The target was a bacterial plasmid maintenance system killer protein.

Target sequence: MSAPPFELLFTTEAEKVIVDLRSQQQFASKFKKVRKALRLLEQEGPRHPGSHSHDDKSVPGPEGATLWESYVENRTPSAWRIWWIYGPGEGQLTIVTIGPHP

Starting nanobody, numbered sequentially along the chain: QVQLQESGGGLVQAGGSLRLSCAASGSIDNFIYMGWYRQAPGKQRELVAAIMRNGRKTYANSVKGRFTISRDNAANTVYLQMNSLKPEDTAVYYCNVALAKPGGRPAQYWGQGTQVTVSS

Predicted complex (target, then binder):
């Protein structure tokens, strides 16, 4: 069982979201929240209560990497989340995408 | 559907080298990572090495400095160069691809495995 700190790996999609948020003044507050949420995952781990992590059973995959989501902001239906999976290695989390819940 | 085919396994003396290859059929344009896992008898499957689409690599501590993962984008192939092999590297080596599918949920695909045996 891995313990923090975790190494965060990013998909190209997740990197693009972060770059877009950082580059646009209108998203400065959201960018800060995303950075804080990512730091919490990295430094304290996904089981820290502040991340509100849970598995996303709404879209099951055929050969099932469990998709997890953690909240970026207050838990509302449209609140932004970070979607991530454990791996590929021990002590690693791969950030799949970041954004509002559809 | 993605199919993965490993090759390059075999029997080798300790201190020797092998190069594993994994060719993917089908589209992997949206892969999250490709990599190699291994499983020795009675042990859990463990990551050996992985490469992200942007070229970032990660390795198990037990193989750092000895193994090198690389990728040929044009041929949809990932390689594992294994140098300075030790008996504890003996295992079945599996190729793995994690894909981001439409709808956002990842899926994983595995090869059939190739045996690597390192004799003392």
């Amino acid at each position: 069982m891995s313990a923090p700190p975790f190494e965060l790996l990013f998909t190209t999609e997740a990197e693009k979201v972060i770059v877009d948020l950082r580059s646009q003044q209108q998203f400065a507050s959201k960018f800060k929240k995303v950075r804080k949420a990512l730091r919490l995952l990295e430094q304290e781990g996904p089981r820290h209560p502040g991340s509100h992590s849970h598995d996303d059973k709404s879209v099951p995959g055929p050969e099932g990497a469990t998709l997890w989501e953690s909240y970026v902001e207050n838990r509302t239906p449209s609140a932004w989340r970070i979607w991530w999976i454990y791996g590929p290695g021990e002590g690693q989390l791969t950030i799949v995408t970041i954004g509002p819940h559809p | 559907q993605v199919q993965l085919q490993e090759s390059g396994g075999g029997l080798v003396q300790a201190g020797g080298s092998l190069r594993l290859s994994c060719a993917a059929s089908g589209s992997i344009d949206n892969f999250i990572y490709m990599g190699w896992y291994r499983q020795a008898p009675g042990k859990q499957r463990e990551l050996v090495a992985a490469i992200m689409r942007n070229g970032r690599k990660t390795y198990a501590n037990s193989v750092k400095g000895r193994f090198t993962i690389s990728r040929d984008n044009a041929a949809n192939t990932v390689y594992l160069q294994m140098n300075s092999l030790k008996p504890e590297d003996t295992a079945v080596y599996y190729c793995n691809v994690a894909l981001a599918k439409p709808g956002g949920r990842p899926a994983q695909y595995w090869g059939q495995g190739t045996q690597v045996t390192v004799s003392s």

All structures and binding outcomes below were predicted by computation, and none was measured.

## Candidate 1: Y33S

With Y33S, predicted affinity was lower than for the parent, the starting nanobody. In CDR1, Y33 had rested against P88 in a target loop, and the serine variant could not be placed reliably. Aromatic rings make good partners for the ring of proline, so the much smaller serine probably gave up useful contact. The change was dropped.

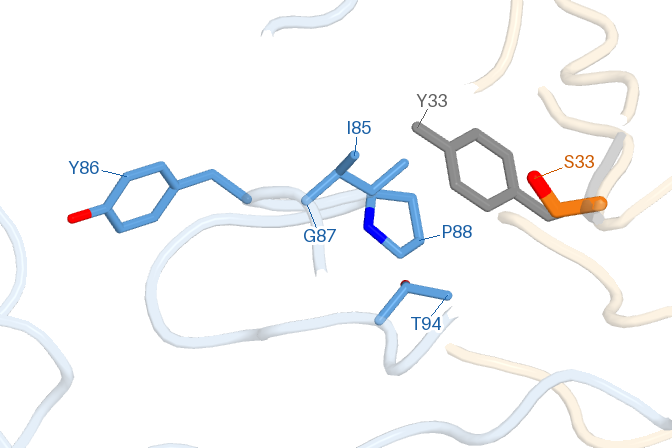
Y33S is overlaid on the parent's pose near target G87, P88 and T94, with the old side chain gray, the new one orange and target residues blue. These views use one predicted model apiece and draw its polar contacts as dashes; the description keeps to bonds found in a majority of the models.

## Candidate 2: T58V

T58V weakened the modelled interaction and was not kept. T58, in CDR2, had both leaned on target Q92 and formed a hydrogen bond with it. Valine has nearly the shape of threonine but carries a methyl group in place of the hydroxyl. The variant's pose was uncertain, but loss of that polar group was a likely cause.

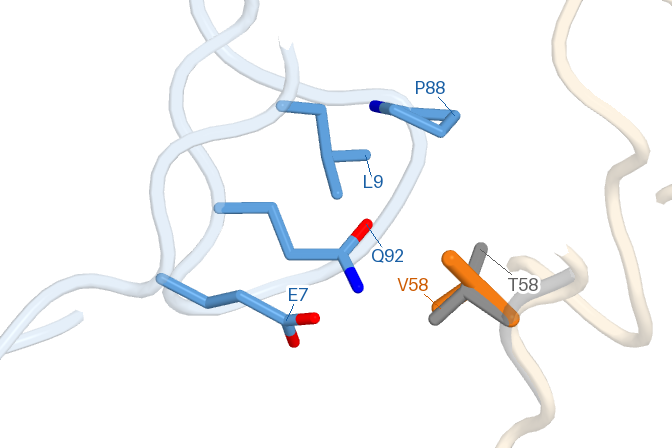
T58V is superimposed on the parent's pose beside target L9, P88 and Q92.

## Candidate 3: Y109T

The predicted effect of Y109T was negative, so the parent stayed. This CDR3 tyrosine had made no consistent contact with the target, and the variant gave no dependable pose, leaving the result unexplained by contacts. The ring may have supported the loop's shape from within the nanobody.

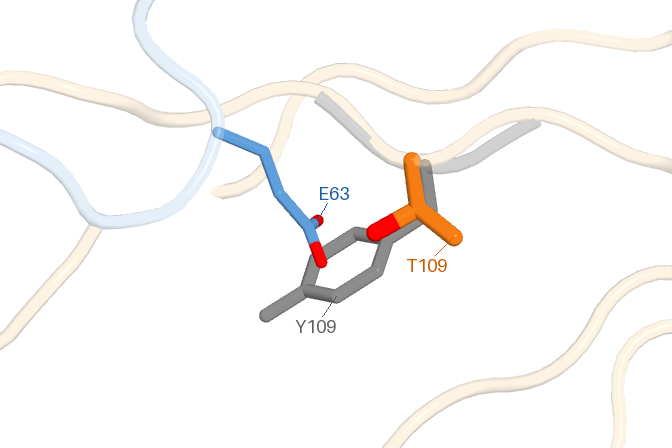
Y109T appears on the parent's pose with target E63.

## Candidate 4: Y33E+R105L

Together, Y33E+R105L were expected to hurt binding. In the parent, Y33 met target P88, while R105 in CDR3 lay against target V59 and made hydrogen bonds to the backbone of target D56 and V59. Glutamate replaced a ring with a charge, and the leucine side chain could donate no hydrogen bonds. With no trustworthy pose, either change could have been responsible, and both were discarded.

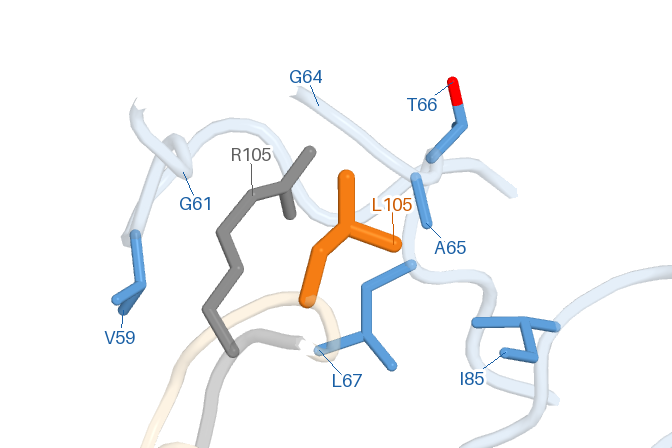
R105L is laid onto the parent's pose near target V59, A65 and L67.

## Candidate 5: Y33F+G103N

Y33F+G103N left predicted affinity about the same. Phenylalanine preserved the ring that had met target P88, while asparagine added a side chain at a CDR3 glycine that had only grazed target V59. The result suggested that the ring of Y33 mattered more than its hydroxyl, although the pose was uncertain and the two changes could have offset each other. The parent was retained.

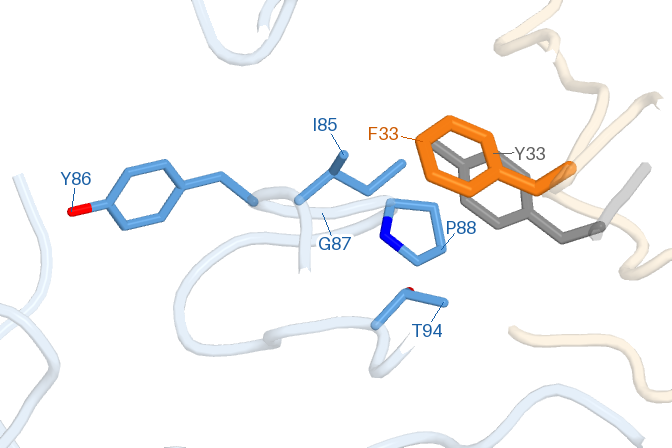
Y33F is shown with target G87, P88 and T94.

## Candidate 6: N54V

The modelled interaction got weaker with N54V. The CDR2 asparagine had formed a hydrogen bond with E15 on a target helix, which a valine side chain could not do. No reliable pose emerged, but a small polar residue seemed better suited to this spot than a branched hydrocarbon. N54 remained.

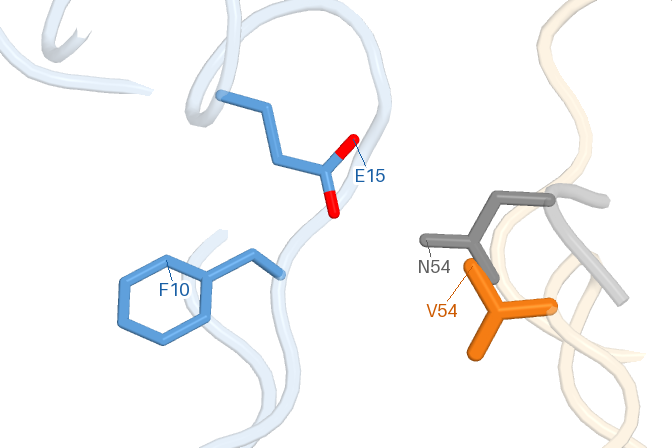
N54V is shown beside target F10 and E15.

## Candidate 7: G103A+R105Y

For G103A+R105Y, predicted affinity was lower, and neither change was kept. Alanine reduced the backbone freedom of a CDR3 position that had just brushed target V59. Tyrosine removed the long, charged arginine that had reached the target backbone at D56 and V59. Both replacements of R105 had now accompanied a predicted loss, but neither had been tested alone or given a clear pose.

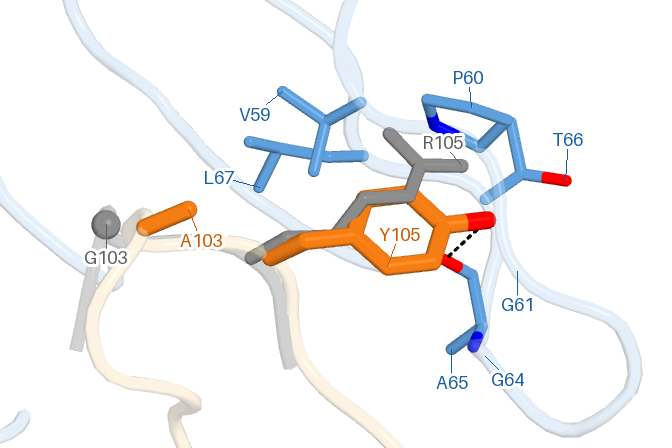
G103A+R105Y is shown with target V59, P60, A65 and L67.

## Candidate 8: N54D+P106I

The predicted effect of N54D+P106I was roughly neutral, and the parent stood. Aspartate kept the size and polarity of N54, while isoleucine kept a nonpolar surface where P106, in CDR3, had met target L67. A negative charge near target E15 would ordinarily be unfavorable, so the parent's contacts did not fully explain this tolerance. The uncertain pose could not show whether one change compensated for the other.

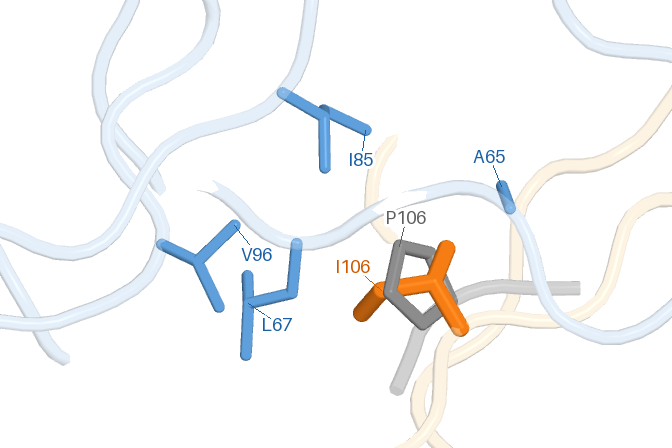
P106I is shown near target A65, L67 and V96.

## Candidate 9: K101R+G104R

With K101R+G104R, predicted affinity was higher, and this candidate became the parent. In CDR3, K101 had lacked a consistent target contact, whereas R101 lightly touched target E63. Position 104 went from skimming target L67 as glycine to skimming target V59 and P60 as arginine. Meanwhile, binder R105 lost its hydrogen bond to the target V59 backbone.

Such faint contacts explained little. Added positive charge near an acidic target loop may have contributed, but neither change could be credited alone.

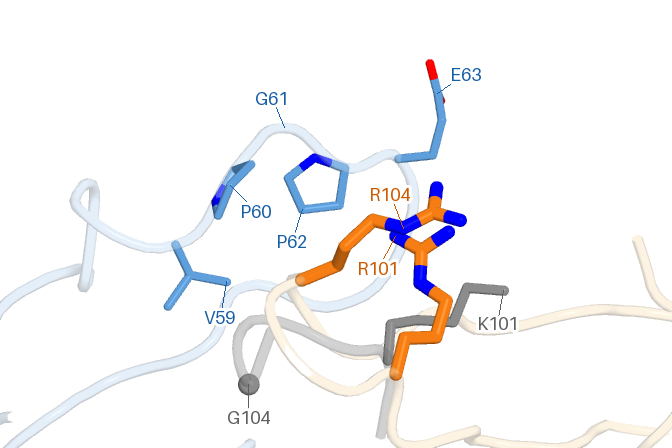
K101R+G104R is shown near target V59, P60 and E63, with the old binder laid onto the new pose.

## Candidate 10: M52T

M52T was expected to hurt binding and was set aside. M52, in CDR2, had lain across L9 and F10 on a target strand. Methionine is long and flexible enough to follow a shallow nonpolar surface, and the shorter, branched threonine probably could not cover it as well. The variant's own contacts could not be established.

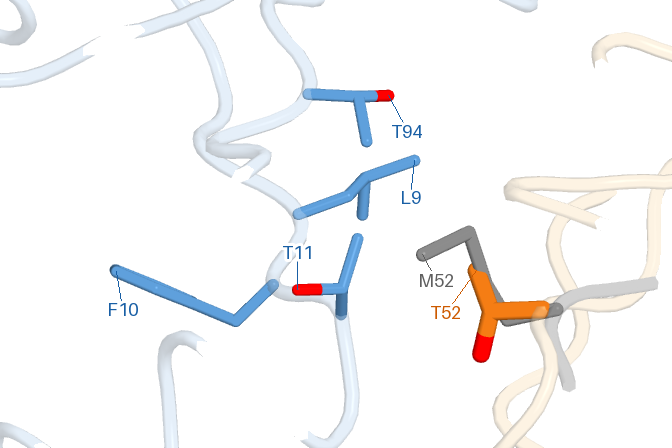
M52T is shown against target L9, F10 and T94.

## Candidate 11: A50K

A50K made the modelled interaction much weaker. A50, in CDR2, had sat against target P88, which was also contacted by binder Y33 and the framework residues Y37 and L47. Although no reliable pose was obtained, lysine probably crowded this cluster and brought a charge into largely nonpolar surroundings. Alanine was retained.

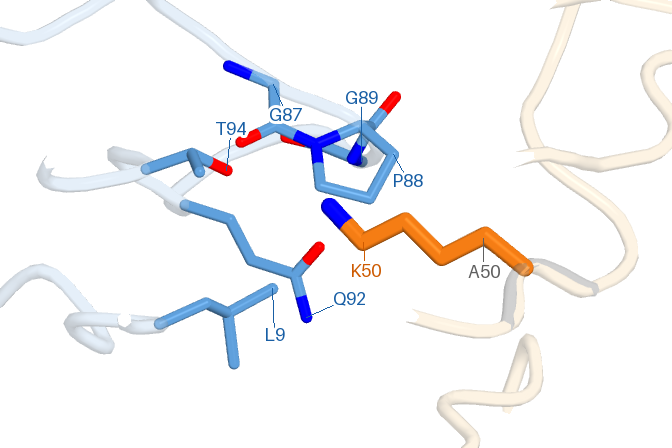
A50K is placed on the parent's pose among target L9, P88, G89 and Q92.

## Candidate 12: Q108L

The predicted effect of Q108L was positive, and the change was carried forward. In CDR3, glutamine had made only glancing contact with A65 in a target loop, whereas leucine settled against it. A nonpolar side chain plausibly suited the alanine's methyl group better than an amide did. The predicted gain came even though binder Y33 lost contact with target G87, and binder M52 with target F10.

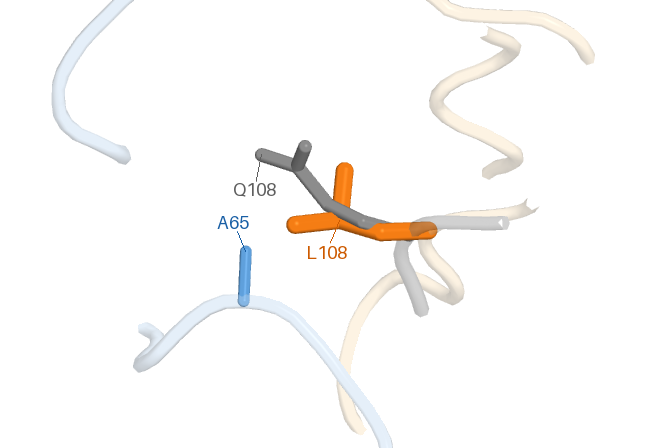
Q108L is shown next to target A65.

## Candidate 13: Y33M

Predicted affinity was much lower with Y33M, which was discarded. Methionine offered a nonpolar side chain in place of the ring that had met target P88, but its placement was uncertain. Among serine, glutamate, phenylalanine and methionine, only the candidate with phenylalanine had held level with its parent. This pattern suggested a need for a flat aromatic face, beyond hydrophobicity alone.

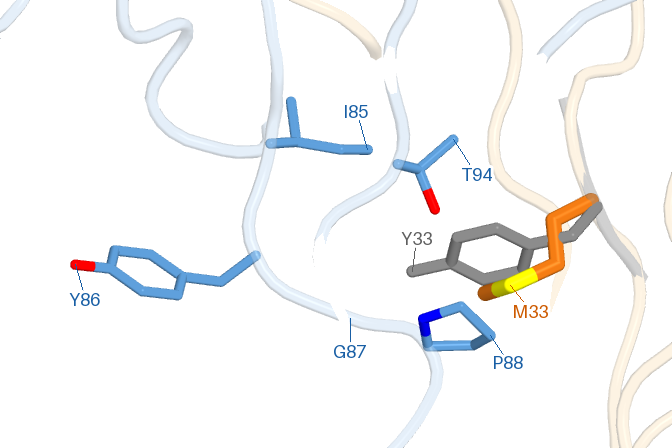
Y33M is overlaid on the parent's pose near target G87, P88 and T94.

## Candidate 14: G103E

G103E had a large negative predicted effect, so glycine stayed. G103 had only brushed target V59 and P60, and the variant lacked a dependable pose, so direct contacts did not account for the loss. Asparagine had been tolerated here alongside Y33F, arguing against a strict need for glycine. The negative charge may instead have been unfavorable near the target loop carrying E63, or may have disturbed the arginine-rich CDR3.

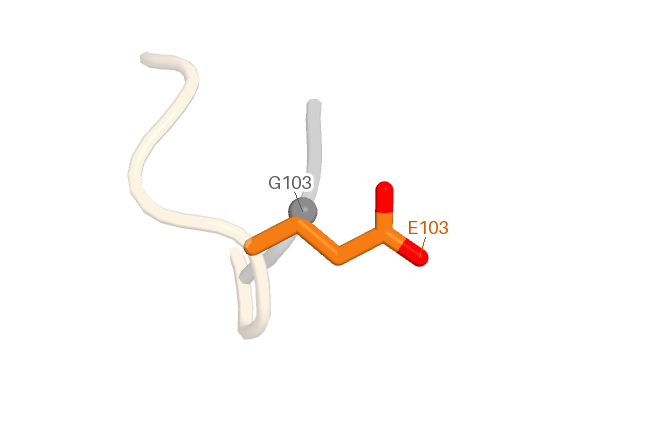
G103E is shown alone, with no target residue close enough to be drawn.

## Candidate 15: R53N

With R53N, the modelled interaction got much stronger, and the candidate became the new parent. The CDR2 arginine had made little contact with target T12. Asparagine nestled against target T11 and formed hydrogen bonds to both the backbone and the side chain of T12, at the start of a helix.

Its neighbors gained contacts too: binder M52 with target T94, and binder N54 with target T12 and E15. The short amide probably matched the polar groups here and allowed the whole loop to sit closer than the bulky arginine had.

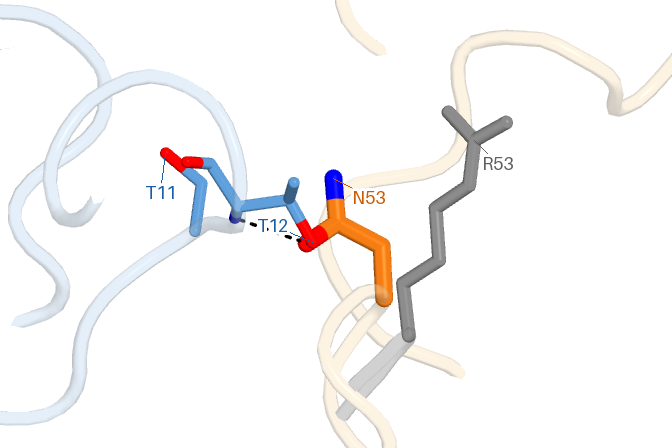
R53N is shown with target T11 and T12.

## Candidate 16: M52F

For M52F, predicted affinity was lower. Phenylalanine kept the methionine's contacts with target L9 and T94 and also reached target P88, while the backbone of binder N54 gained a hydrogen bond to target T12. The added contacts therefore did not explain the outcome. Since the smaller threonine had also fared worse, methionine's combination of length and flexibility may have fitted best. M52 was kept.

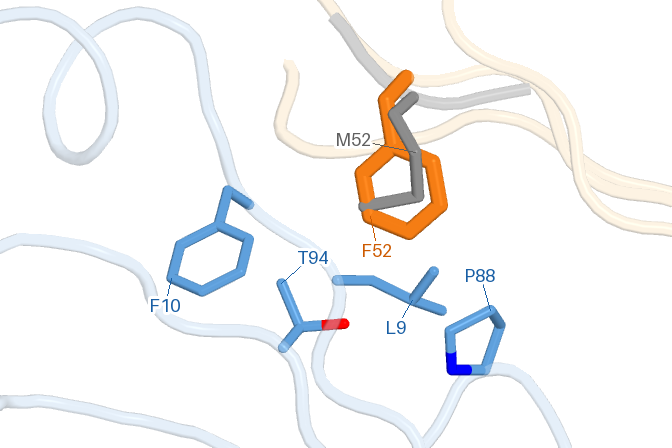
M52F is shown among target L9, F10, P88 and T94.

## Candidate 17: I32D+N54Y

I32D+N54Y was expected to hurt binding greatly, and the parent was kept. I32, in CDR1, had made a nonpolar contact with target V96, a poor partner for a charged aspartate. N54 had fitted against target T12 and E15 while forming hydrogen bonds to E15 and the target F10 backbone, an arrangement unlikely to accommodate tyrosine. The pose was unresolved, and the loss could not be divided between the changes.

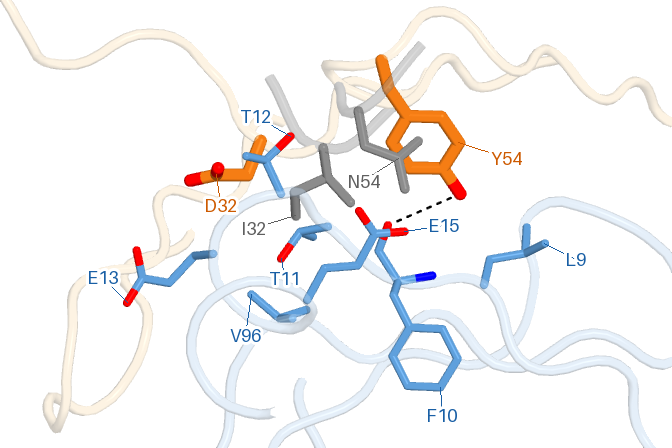
I32D+N54Y is shown with target F10, T12, E15 and V96.

## What the predictions favored

The best design was candidate 15, carrying R53N+K101R+G104R+Q108L. Its predicted affinity was much higher than that of the starting nanobody, and its interface was modelled with confidence.

Final sequence: QVQLQESGGGLVQAGGSLRLSCAASGSIDNFIYMGWYRQAPGKQRELVAAIMNNGRKTYANSVKGRFTISRDNAANTVYLQMNSLKPEDTAVYYCNVALARPGRRPALYWGQGTQVTVSS

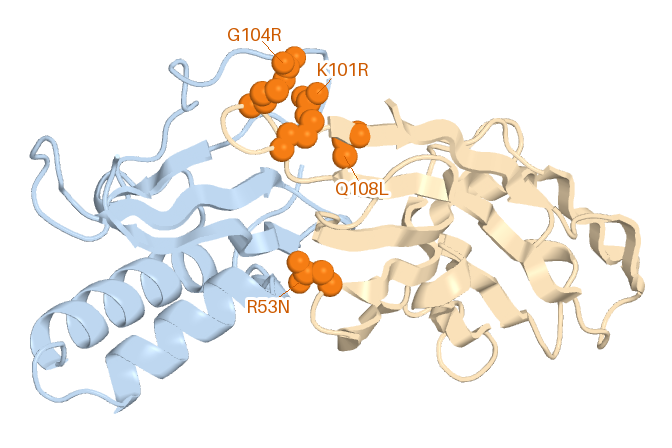
The final complex is shown with the target pale blue, the binder pale orange and the side chains that differ from the start as orange spheres.

Around target P88, the predictions favored an aromatic ring at binder position 33 and a small residue at 50. Framework residues Y37 and L47 completed this cluster, with Y37 also forming a hydrogen bond to the P88 backbone. On the target strands, they favored flexible methionine at binder position 52 against L9 and T94, and a hydroxyl at 58 for Q92. Binder I32 covered target V96, although its role was never isolated.

At the start of the target helix, short polar side chains were favored. Binder N53, the source of the largest single-change predicted gain, engaged target T11 and T12. Binder N54 bonded to target F10 and E15, and binder R56 formed a salt bridge with E15.

Along the target loop from V59 to L67, the predictions favored a positively charged CDR3 with some nonpolar contacts. The arginines at binder positions 101 and 104 were supported only as a pair. Binder R105 again bonded to the target V59 backbone in the final model, and binder L108 met target A65. Binder P106 lay against target L67 and made a backbone hydrogen bond with A65.

In the binder, the predictions argued against losing the ring at 33 or 109, placing lysine at 50, shortening or stiffening 52, using valine at 54 or 58, and introducing glutamate at 103.